# An antibody Fv against a methyltransferase DNA-binding domain protein

The starting design is an antibody Fv whose heavy chain (HC) and light chain (LC) sit across a surface of helices and loops. Its target is a protein from Actinomycetota containing a methylated-DNA-[protein]-cysteine S-methyltransferase DNA-binding domain. Every structure and outcome here comes from prediction, and none from experiment.

Target sequence: MTLTGSRLSAERSNVSDRSGLTSFEVDVAAVLDQLREGEVVTYGEVAAEAGHPGAARAVGSLLSRLPDAGFCWWRVVTATGRLAPDCEQEQAERLRAEGVEVVDGRVRGLSRYA

Starting design: VH: QVQLQESGPGLVAPSQSLSITCTVSGFSLDDYDVNWVRQPPGKGLEWLGMIEEDGKTYYNSALKSRLSISKDNSKSQVFLKMNSLHTDDTARYYCAREIWGRFLYWGQGTTVTVSS VL: DIVLTQSPASLSASVGETVTITCRASGNLYEVLAWYQQKQGKSPQLLVYYTDFLDDGVPSRFSGSGSGTQYSLKINSLQPDDFGSYYCQHIDTTVTFGGGTKLEIK

Modelled complex:
Amino acid sequence: MTLTGSRLSAERSNVSDRSGLTSFEVDVAAVLDQLREGEVVTYGEVAAEAGHPGAARAVGSLLSRLPDAGFCWWRVVTATGRLAPDCEQEQAERLRAEGVEVVDGRVRGLSRYA
Amino acid sequence: QVQLQESGPGLVAPSQSLSITCTVSGFSLDDYDVNWVRQPPGKGLEWLGMIEEDGKTYYNSALKSRLSISKDNSKSQVFLKMNSLHTDDTARYYCAREIWGRFLYWGQGTTVTVSS
Amino acid sequence: DIVLTQSPASLSASVGETVTITCRASGNLYEVLAWYQQKQGKSPQLLVYYTDFLDDGVPSRFSGSGSGTQYSLKINSLQPDDFGSYYCQHIDTTVTFGGGTKLEIK
Repeated sequence: MTLTGSRLSAERSNVSDRSGLTSFEVDVAAVLDQLREGEVVTYGEVAAEAGHPGAARAVGSLLSRLPDAGFCWWRVVTATGRLAPDCEQEQAERLRAEGVEVVDGRVRGLSRYA
Repeated sequence: QVQLQESGPGLVAPSQSLSITCTVSGFSLDDYDVNWVRQPPGKGLEWLGMIEEDGKTYYNSALKSRLSISKDNSKSQVFLKMNSLHTDDTARYYCAREIWGRFLYWGQGTTVTVSS
Repeated sequence: DIVLTQSPASLSASVGETVTITCRASGNLYEVLAWYQQKQGKSPQLLVYYTDFLDDGVPSRFSGSGSGTQYSLKINSLQPDDFGSYYCQHIDTTVTFGGGTKLEIK
């Protein structure tokens, strides 16, 4: 099953517990845990809120390798609202279930912060 | 099928400008960042700059004053322009598709020789 | 700007040997570190991303590791097809490549 999955990926995806995360991953997780249903943020906003402005791609990389680690990854999009290319269908389904409008692989009508 | 293909002038004189076009297929420039990387003969890879899906550009700080990257999403083309060429700019020039720090797809590269 | 320093710059090894190539960073990479293989006359090919995830189709004899400022690519049991140049790469706002390691058959 996880022949191509790394030891780190399998370890983190197997549990909602976050033992073994790096300090950066912990900082990002703390930001993501503040999001509520229907809230959508950008990778850059997550990076900045985690204390690492300019690390948007590191956030993207983190989320792309740990989609099952209990992060609300589907609530994170690009600056133009574009969905993750490798999870586009699943992300759209989750966002729509939370009342977020998604059209042509892009989030619309975004309500951001409470 | 994802493809990138560079097209450039081949030979350019010093002090002139270089223009290279990257034509892409199999994906939309609305979805992916495209980067320019060069490799002088027998040397390593040197990143030149990128254009993000939203049109923002970033450049190698050492070359920034000479570089301009733009794109036309409707034509599936990305453009590199470099001014004030030196013989040290002789290299193979690549465009590559990037997502989340991964350069999975590269063009075959086009060789540019800067010589009088 | 982040600087990536690879070592060694060149390496001779025999088929069947295990080799390790290192990449040292001037600052924290947040584990966003990729490795590429480039055979002569060809474009670079992704091997490893985010420190230790192998790209699809990459043999399991390749493995990446590291954190912070220190990263490694290990190649177990070298095969003839493994000879070429290897580059580490990081991205944040800008992209940096390491200087390269040329792996030659002994």

Numbering is sequential along each chain, without an antibody numbering scheme. Binder residues carry HC or LC, and unprefixed residues belong to the target.

HC D33, HC E52 and HC E98 form salt bridges with R57, and HC W100 lies against Y43, R57, G60 and S61. To one side, HC D31 pairs with R82 and HC Y32 rests on P85. To the other, LC Y30 covers F24 and H52, while the second light-chain loop, CDR-L2, meets R65. Each step applies one or more swaps to the baseline, the best design so far.

## 1. HC E98V, LC Y50L and LC F53V

For HC E98V, LC Y50L and LC F53V together, the predicted consequence for complex formation is a loss. The variant has no reliable pose, so only the old contacts offer clues. Valine in CDR-H3 cannot keep the salt bridge from HC E98 to R57. In CDR-L2, leucine cannot reproduce the hydrogen bond from LC Y50 to E25, and both positions give up rings that lay against R65. Any of these could matter.

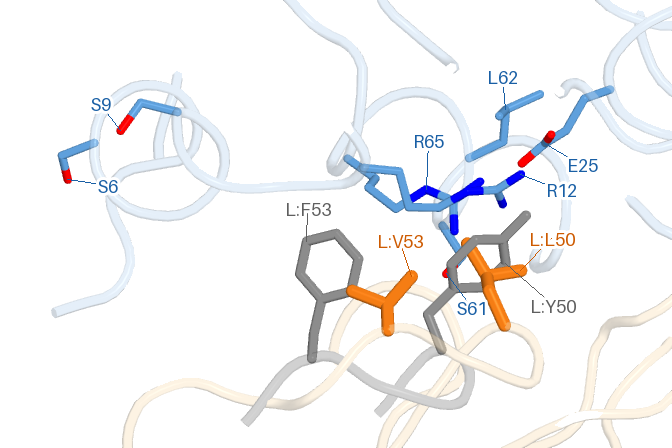
LC Y50L and LC F53V near E25, S61, L62 and R65, with old side chains in gray, new ones in orange and target residues in blue. Here and below, any dashes link polar atoms that lie close in one sampled model; the discussion ignores those that don't recur across predictions.

## 2. HC D31F and LC Y50W

With HC D31F and LC Y50W, modelled binding worsens. Again the complex cannot be placed with confidence. Phenylalanine in CDR-H1 removes the charge that paired with R82, and tryptophan puts a larger ring where tyrosine fitted against S61, L62 and R65. Lost charge pairing and crowding are both plausible causes.

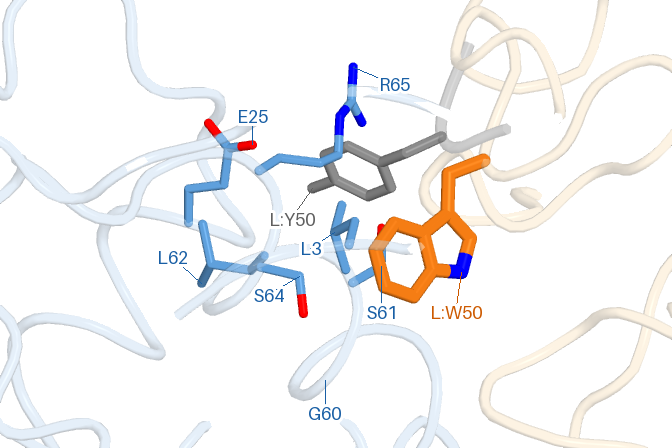
LC Y50W with E25, S61, L62 and R65.

## 3. HC E53S and LC D92S

The variant with HC E53S and LC D92S is predicted to perform worse than the baseline. No dependable pose emerges. HC E53, in CDR-H2, had packed and hydrogen-bonded against T78, which a short serine may not reach. LC D92, in CDR-L3, had only grazed G54 and R57, and serine offers little new surface there.

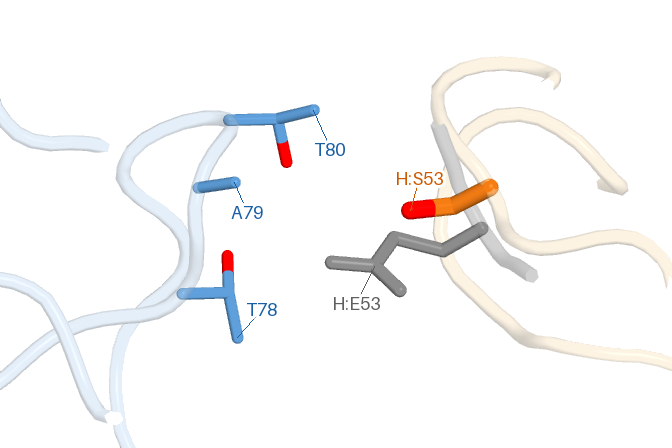
HC E53S beside T78, A79 and T80.

## 4. HC Y32W, LC Y30E and LC D56S

After HC Y32W, LC Y30E and LC D56S, the binder is expected to hold the target about as tightly as the baseline does. HC W32 still rests on P85, and LC position 56 makes no lasting contact in either form. LC E30, in CDR-L1, loses H52 but keeps F24 and hydrogen-bonds to its backbone. The pose shifts, breaking the bridges from HC D33 and HC E52 to R57, while HC W100 gains S64 and LC T93 gains G54. These changes may offset one another, and the starting design remains the baseline.

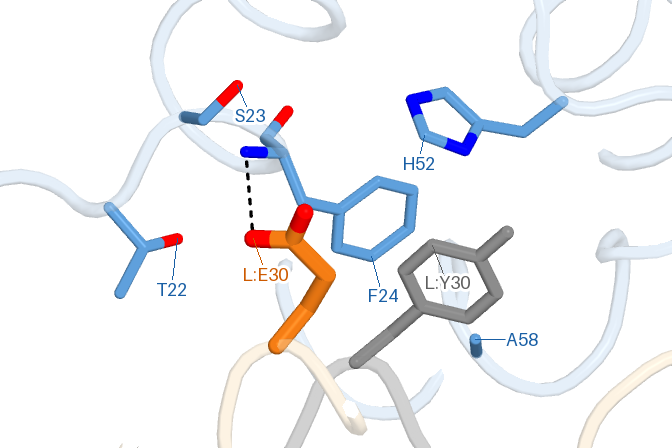
LC Y30E near T22, F24 and H52.

## 5. LC D92F

The predicted affinity of the LC D92F variant comes out far ahead of the baseline. Where aspartate hardly met the target, phenylalanine packs against F24, H52, A55 and A58, and neighbouring LC T93 settles onto G54. Target rings and alanine methyl groups make a largely nonpolar patch, which seems to suit an aromatic side chain much better than a small charged one. This swap acts alone, so the gain is its own, and it is carried forward.

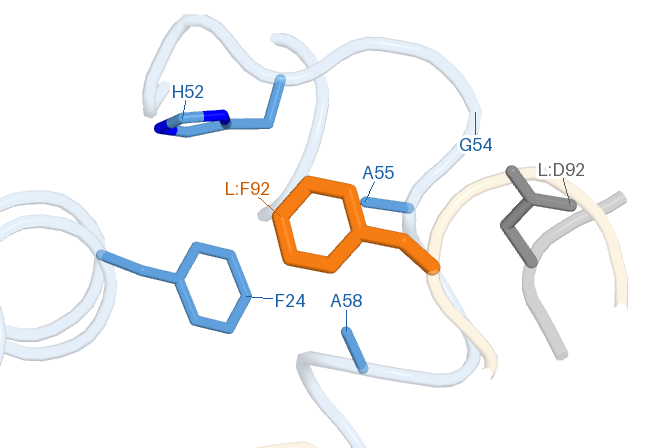
LC D92F among F24, H52, G54, A55 and A58.

## 6. LC F53Y

The LC F53Y variant shows reduced binding in the model. Phenylalanine had only brushed R65, whereas tyrosine packs on both R7 and R65, and LC T93 gains hydrogen bonds to the G54 backbone. However, LC D52 loses its salt bridge to R65, and LC Y50 loses both its backbone hydrogen bond to R65 and its contact with S61. The added hydroxyl apparently unsettles the loop by more than the new contacts repay.

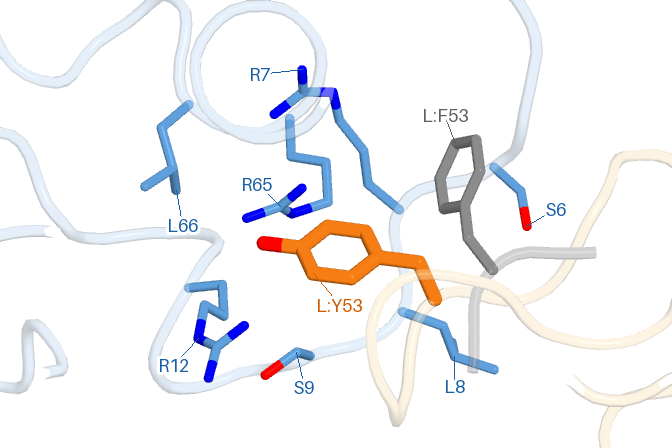
LC F53Y near R7 and R65.

## 7. HC D31Y and LC Y50W

For HC D31Y with LC Y50W, the computed effect on complex formation is a large loss. HC Y31 packs on R82 but cannot replace the aspartate's salt bridges to R82 and R106. LC W50 reaches F24 and A58 while giving up hydrogen bonds to E25 and R65. The LC D52 bridge to R65 also breaks, and LC F92 leaves H52. As in step 2, an aromatic at HC 31 comes with tryptophan at LC 50, so their costs cannot be separated.

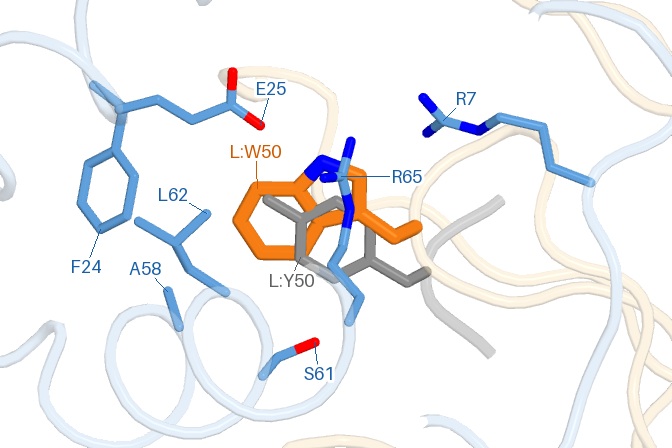
LC Y50W with F24, E25, A58, S61 and R65.

## 8. HC E52D, HC I99V and LC Y30F

With HC E52D, HC I99V and LC Y30F, predicted binding worsens sharply. Each heavy-chain swap shortens a side chain by one carbon: HC D52 no longer reaches R57, and HC V99 only skims P85. The pose shifts, and HC D33 and HC Y32 also lose their hold on R57 and P85, respectively. LC F30 packs on F24 and H52, so lost reach in the heavy chain is the likelier explanation.

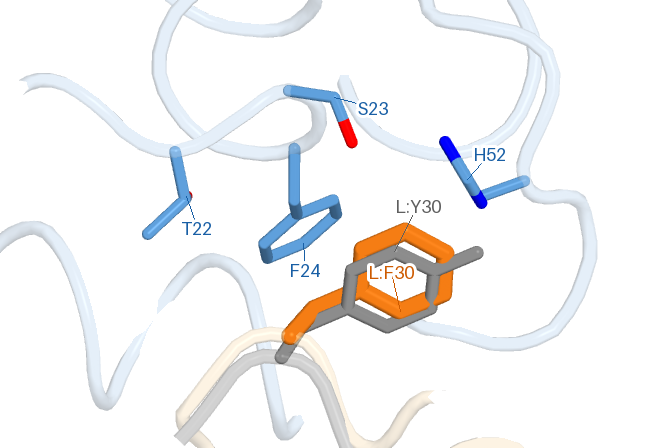
LC Y30F beside T22, F24 and H52.

## 9. HC E53D, LC E31R and LC F92W

The variant with HC E53D, LC E31R and LC F92W performs on par with the baseline in the prediction. LC W92 covers the same patch as phenylalanine, suggesting room for a larger ring. HC D53 keeps a hydrogen bond to T80 but loses T78. LC R31 still packs on T22, though it brings positive charge close to R65. None of these swaps is kept.

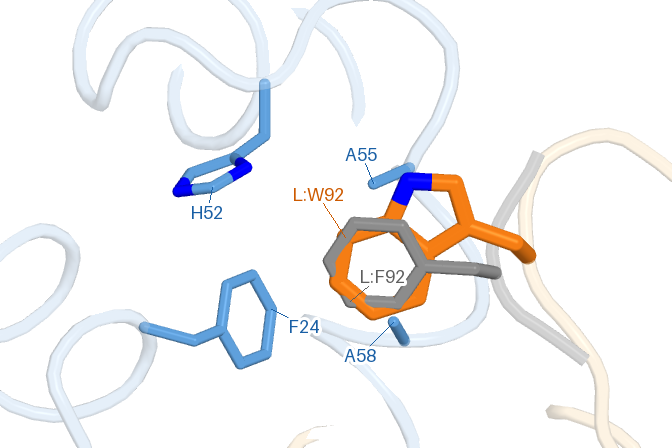
LC F92W against F24, H52, A55 and A58.

## 10. HC D33H, HC W100D and LC V32D

After HC D33H, HC W100D and LC V32D, the binder is expected to hold on far more loosely than the baseline does. The model finds no convincing pose. HC W100, in CDR-H3, had spread across Y43, G60, S61, S64, A84 and P85, a surface that a small, charged aspartate could scarcely cover. Histidine at HC 33 removes an acid from R57, and LC D32 adds charge where valine lightly met A58 and S61. Losing the tryptophan is a plausible cause, though it is not tested alone here.

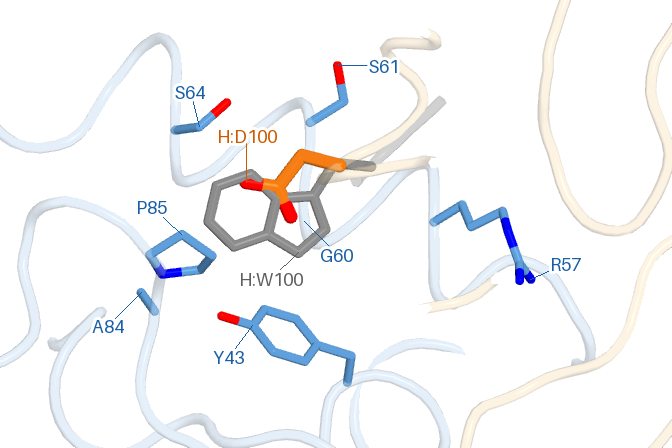
HC W100D, laid onto the earlier design's pose, near Y43, G60, S61, S64, A84 and P85.

## 11. HC E98D and LC F92Y

The computed affinity of the variant with HC E98D and LC F92Y comes out even with the baseline. HC D98 retains the salt bridge to R57, although neither it nor HC E52 now packs on that arginine. LC Y92 trades contact with F24 and A58 for a hydrogen bond to H52, and still packs on H52 and A55. The acid and the ring both survive, which may explain the tolerance. The baseline is unchanged.

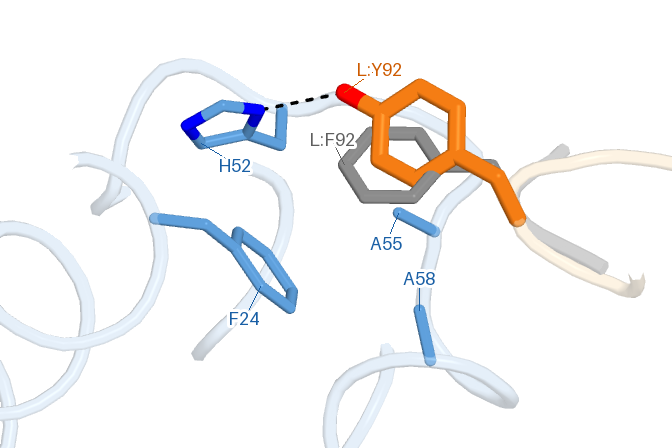
LC F92Y with F24, H52, A55 and A58.

## 12. HC E52Q and LC F92N

The variant with HC E52Q and LC F92N shows greatly reduced predicted binding. Its placement on the target is uncertain. Glutamine preserves the length of HC E52 but lacks the charge for a salt bridge with R57. Asparagine returns LC 92 to a small polar side chain, probably undoing the packing gained in step 5.

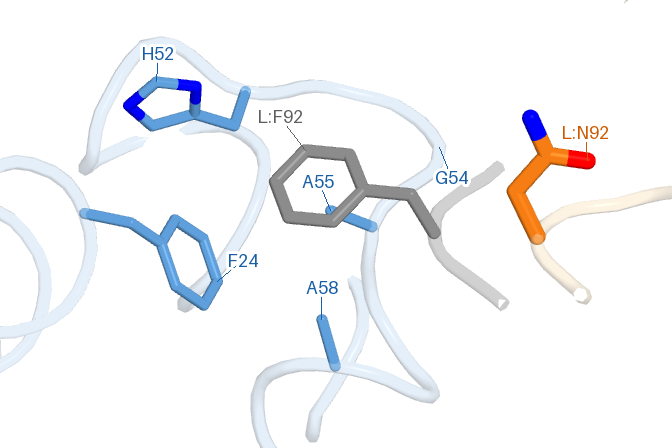
LC F92N near F24, H52, A55 and A58.

## 13. LC V32E and LC T93V

For LC V32E with LC T93V, the predicted consequence for complex formation is a gain. Valine at LC 32 had scarcely reached A58 and S61, whereas the longer glutamate hydrogen-bonds to S61. LC V93 packs on G54 as threonine did, with a methyl in place of the hydroxyl. Meanwhile LC Y50 loses S61, L62 and its backbone bond to R65, hinting that those contacts are dispensable. Both swaps enter the baseline, with their separate contributions unknown.

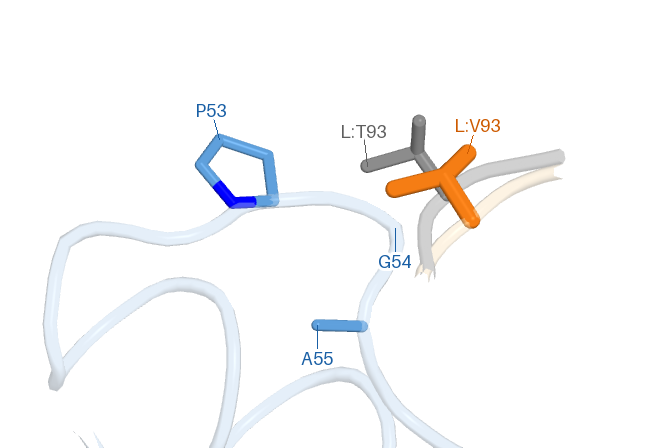
LC T93V beside P53, G54 and A55.

## 14. HC W100F

With HC W100F, modelled binding holds. Phenylalanine keeps Y43 and G60, and exchanges R57 and S61 for L3 and S64, while HC E52 stops packing on R57. Since this swap is isolated, it suggests that a smaller aromatic ring can serve on this surface. The baseline keeps its tryptophan.

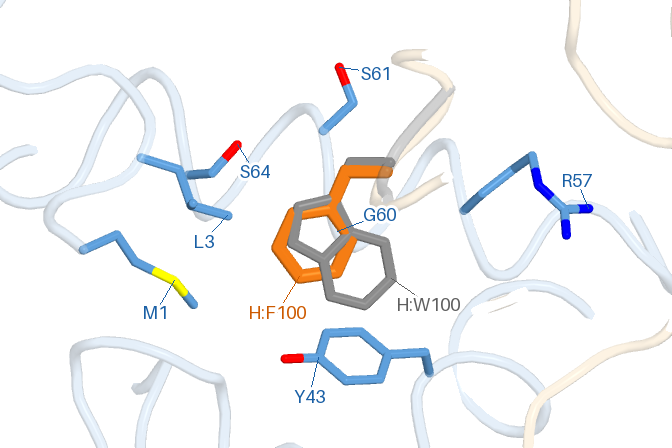
HC W100F with L3, Y43, R57, G60, S61 and S64.

## 15. HC M50E, LC Y50W and LC F92W

The variant with HC M50E, LC Y50W and LC F92W is predicted to perform far worse than the baseline. HC E50 replaces methionine's packing on R57 with a salt bridge, but HC D33 loses its own, so the extra acid seems only to displace another. LC W92 loses H52. LC W50 again moves onto F24, A58 and S61 without bonding to E25, and LC E32 loses its hydrogen bond to S61. Tryptophan at LC 92 was tolerated in step 9, which makes crowding at LC 50 a likelier suspect.

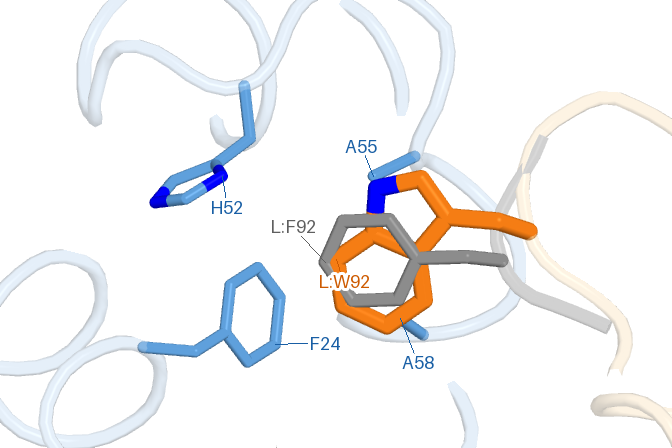
LC F92W near F24, H52, A55 and A58.

## 16. HC D30T, LC Y50G and LC I91A

After HC D30T, LC Y50G and LC I91A, the binder is expected to hold on more tightly than the baseline does. HC D30 had merely grazed R82, but threonine hydrogen-bonds to R106 through both side chain and backbone. LC G50 gives up the bond to E25 and most contact with R65, and LC A91 largely withdraws from R57. HC D33 loses its bridge to R57, and HC M50 and HC E52 stop packing there.

In exchange, HC E53 bonds to the A79 backbone, HC Y58 meets G54 and LC Y30 meets T22. Smaller side chains may let the Fv seat differently, although no single swap can take the credit. All three are carried forward.

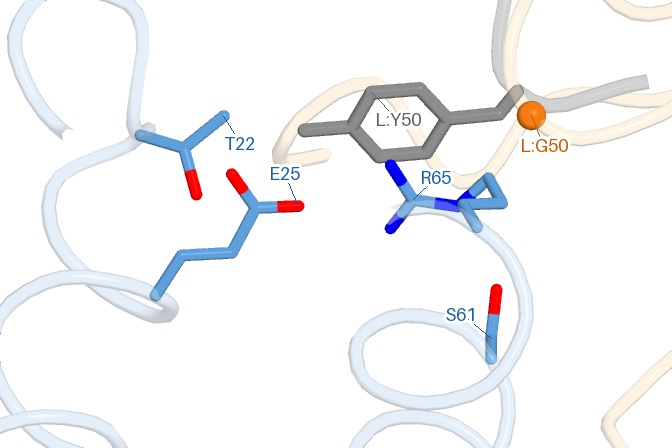
LC Y50G near T22, E25, S61 and R65.

## 17. HC Y32S, HC G101P and LC T94A

The predicted affinity of the variant with HC Y32S, HC G101P and LC T94A comes out far behind the baseline. No trustworthy pose is obtained. Serine removes the ring that rested on P85. HC G101 and LC T94 had only slight contact with R57, but replacing glycine with proline restricts the backbone and could reshape CDR-H3 next to HC W100.

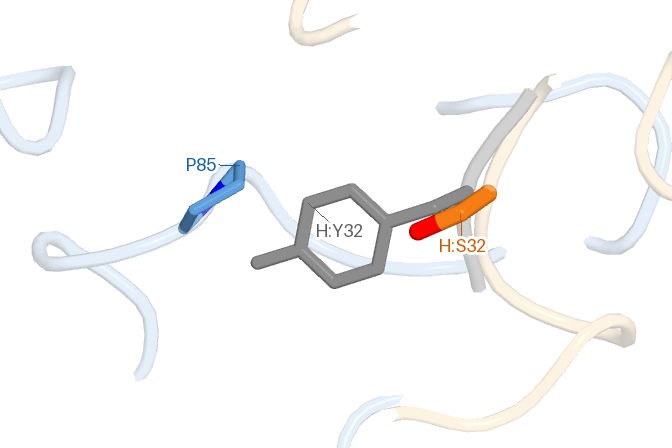
HC Y32S, laid onto the earlier design's pose, beside P85.

## 18. HC Y58Q, HC E98D and LC Y30H

The variant with HC Y58Q, HC E98D and LC Y30H shows reduced computed binding. HC Q58 leaves G54, and LC H30 keeps F24 but loses T22 and H52. HC D98 bridges to R57 without packing on it, as in step 11. HC W100 also loses A84, and LC V93 loses a backbone hydrogen bond to R57. Thinner packing across several loops probably outweighs a new contact between LC Y49 and G5.

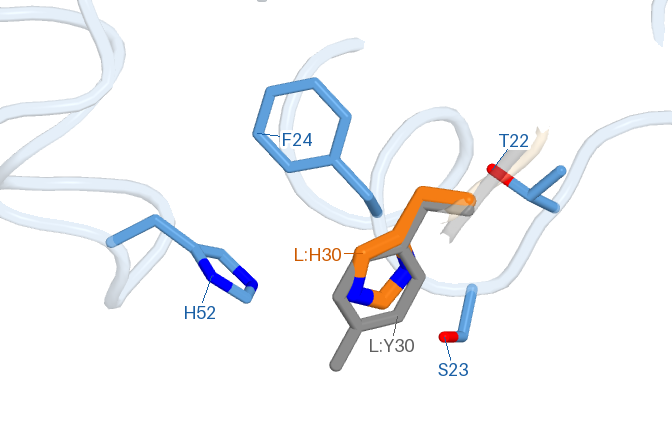
LC Y30H near T22, F24 and H52.

## The resulting design and what the target favors

The best design is that of step 16, carrying HC D30T with LC V32E, LC Y50G, LC I91A, LC D92F and LC T93V. It is predicted to bind far better than the start, and its interface is modelled with confidence.

Final design: VH: QVQLQESGPGLVAPSQSLSITCTVSGFSLTDYDVNWVRQPPGKGLEWLGMIEEDGKTYYNSALKSRLSISKDNSKSQVFLKMNSLHTDDTARYYCAREIWGRFLYWGQGTTVTVSS VL: DIVLTQSPASLSASVGETVTITCRASGNLYEELAWYQQKQGKSPQLLVYGTDFLDDGVPSRFSGSGSGTQYSLKINSLQPDDFGSYYCQHAFVTVTFGGGTKLEIK

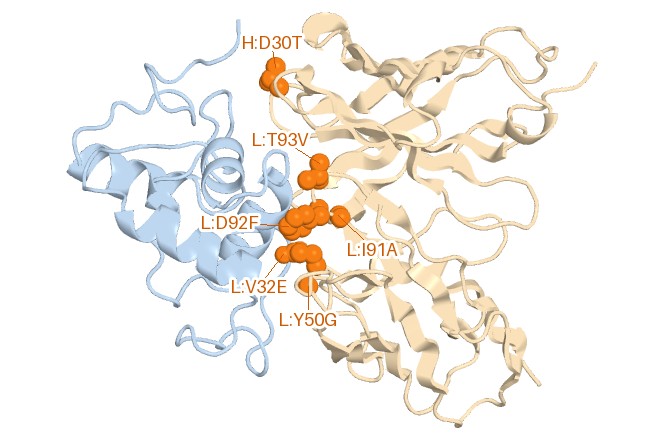
The whole final complex, with the target in pale blue, the binder in pale orange and side chains that differ from the start as orange spheres.

The predictions most clearly favor an aromatic at LC 92, against F24, H52, A55 and A58. Phenylalanine gives the only gain traced to a single swap, and tyrosine or tryptophan can be tolerated. They also favor tryptophan or phenylalanine at HC 100, over the surface around G60, and are consistent with keeping rings at HC 32 on P85 and LC 30 on F24.

Around this packing, the favored design meets the target's arginines with acids and hydrogen bonds. HC E98 pairs with R57, HC D31 with R82 and R106, and HC T30 bonds to R106. LC E32 bonds to S61 and bridges to R65, despite lying near the like charge of E25. R57 does not appear to need every original salt bridge, although both variants that replace HC E52 fare much worse.

The predictions argue against small polar residues at LC 92 and tyrosine at LC 53. With less certainty, because these swaps come only in combination, they discourage aspartate at HC 100, aromatics at HC 31 and tryptophan at LC 50, where the best design has no side chain at all.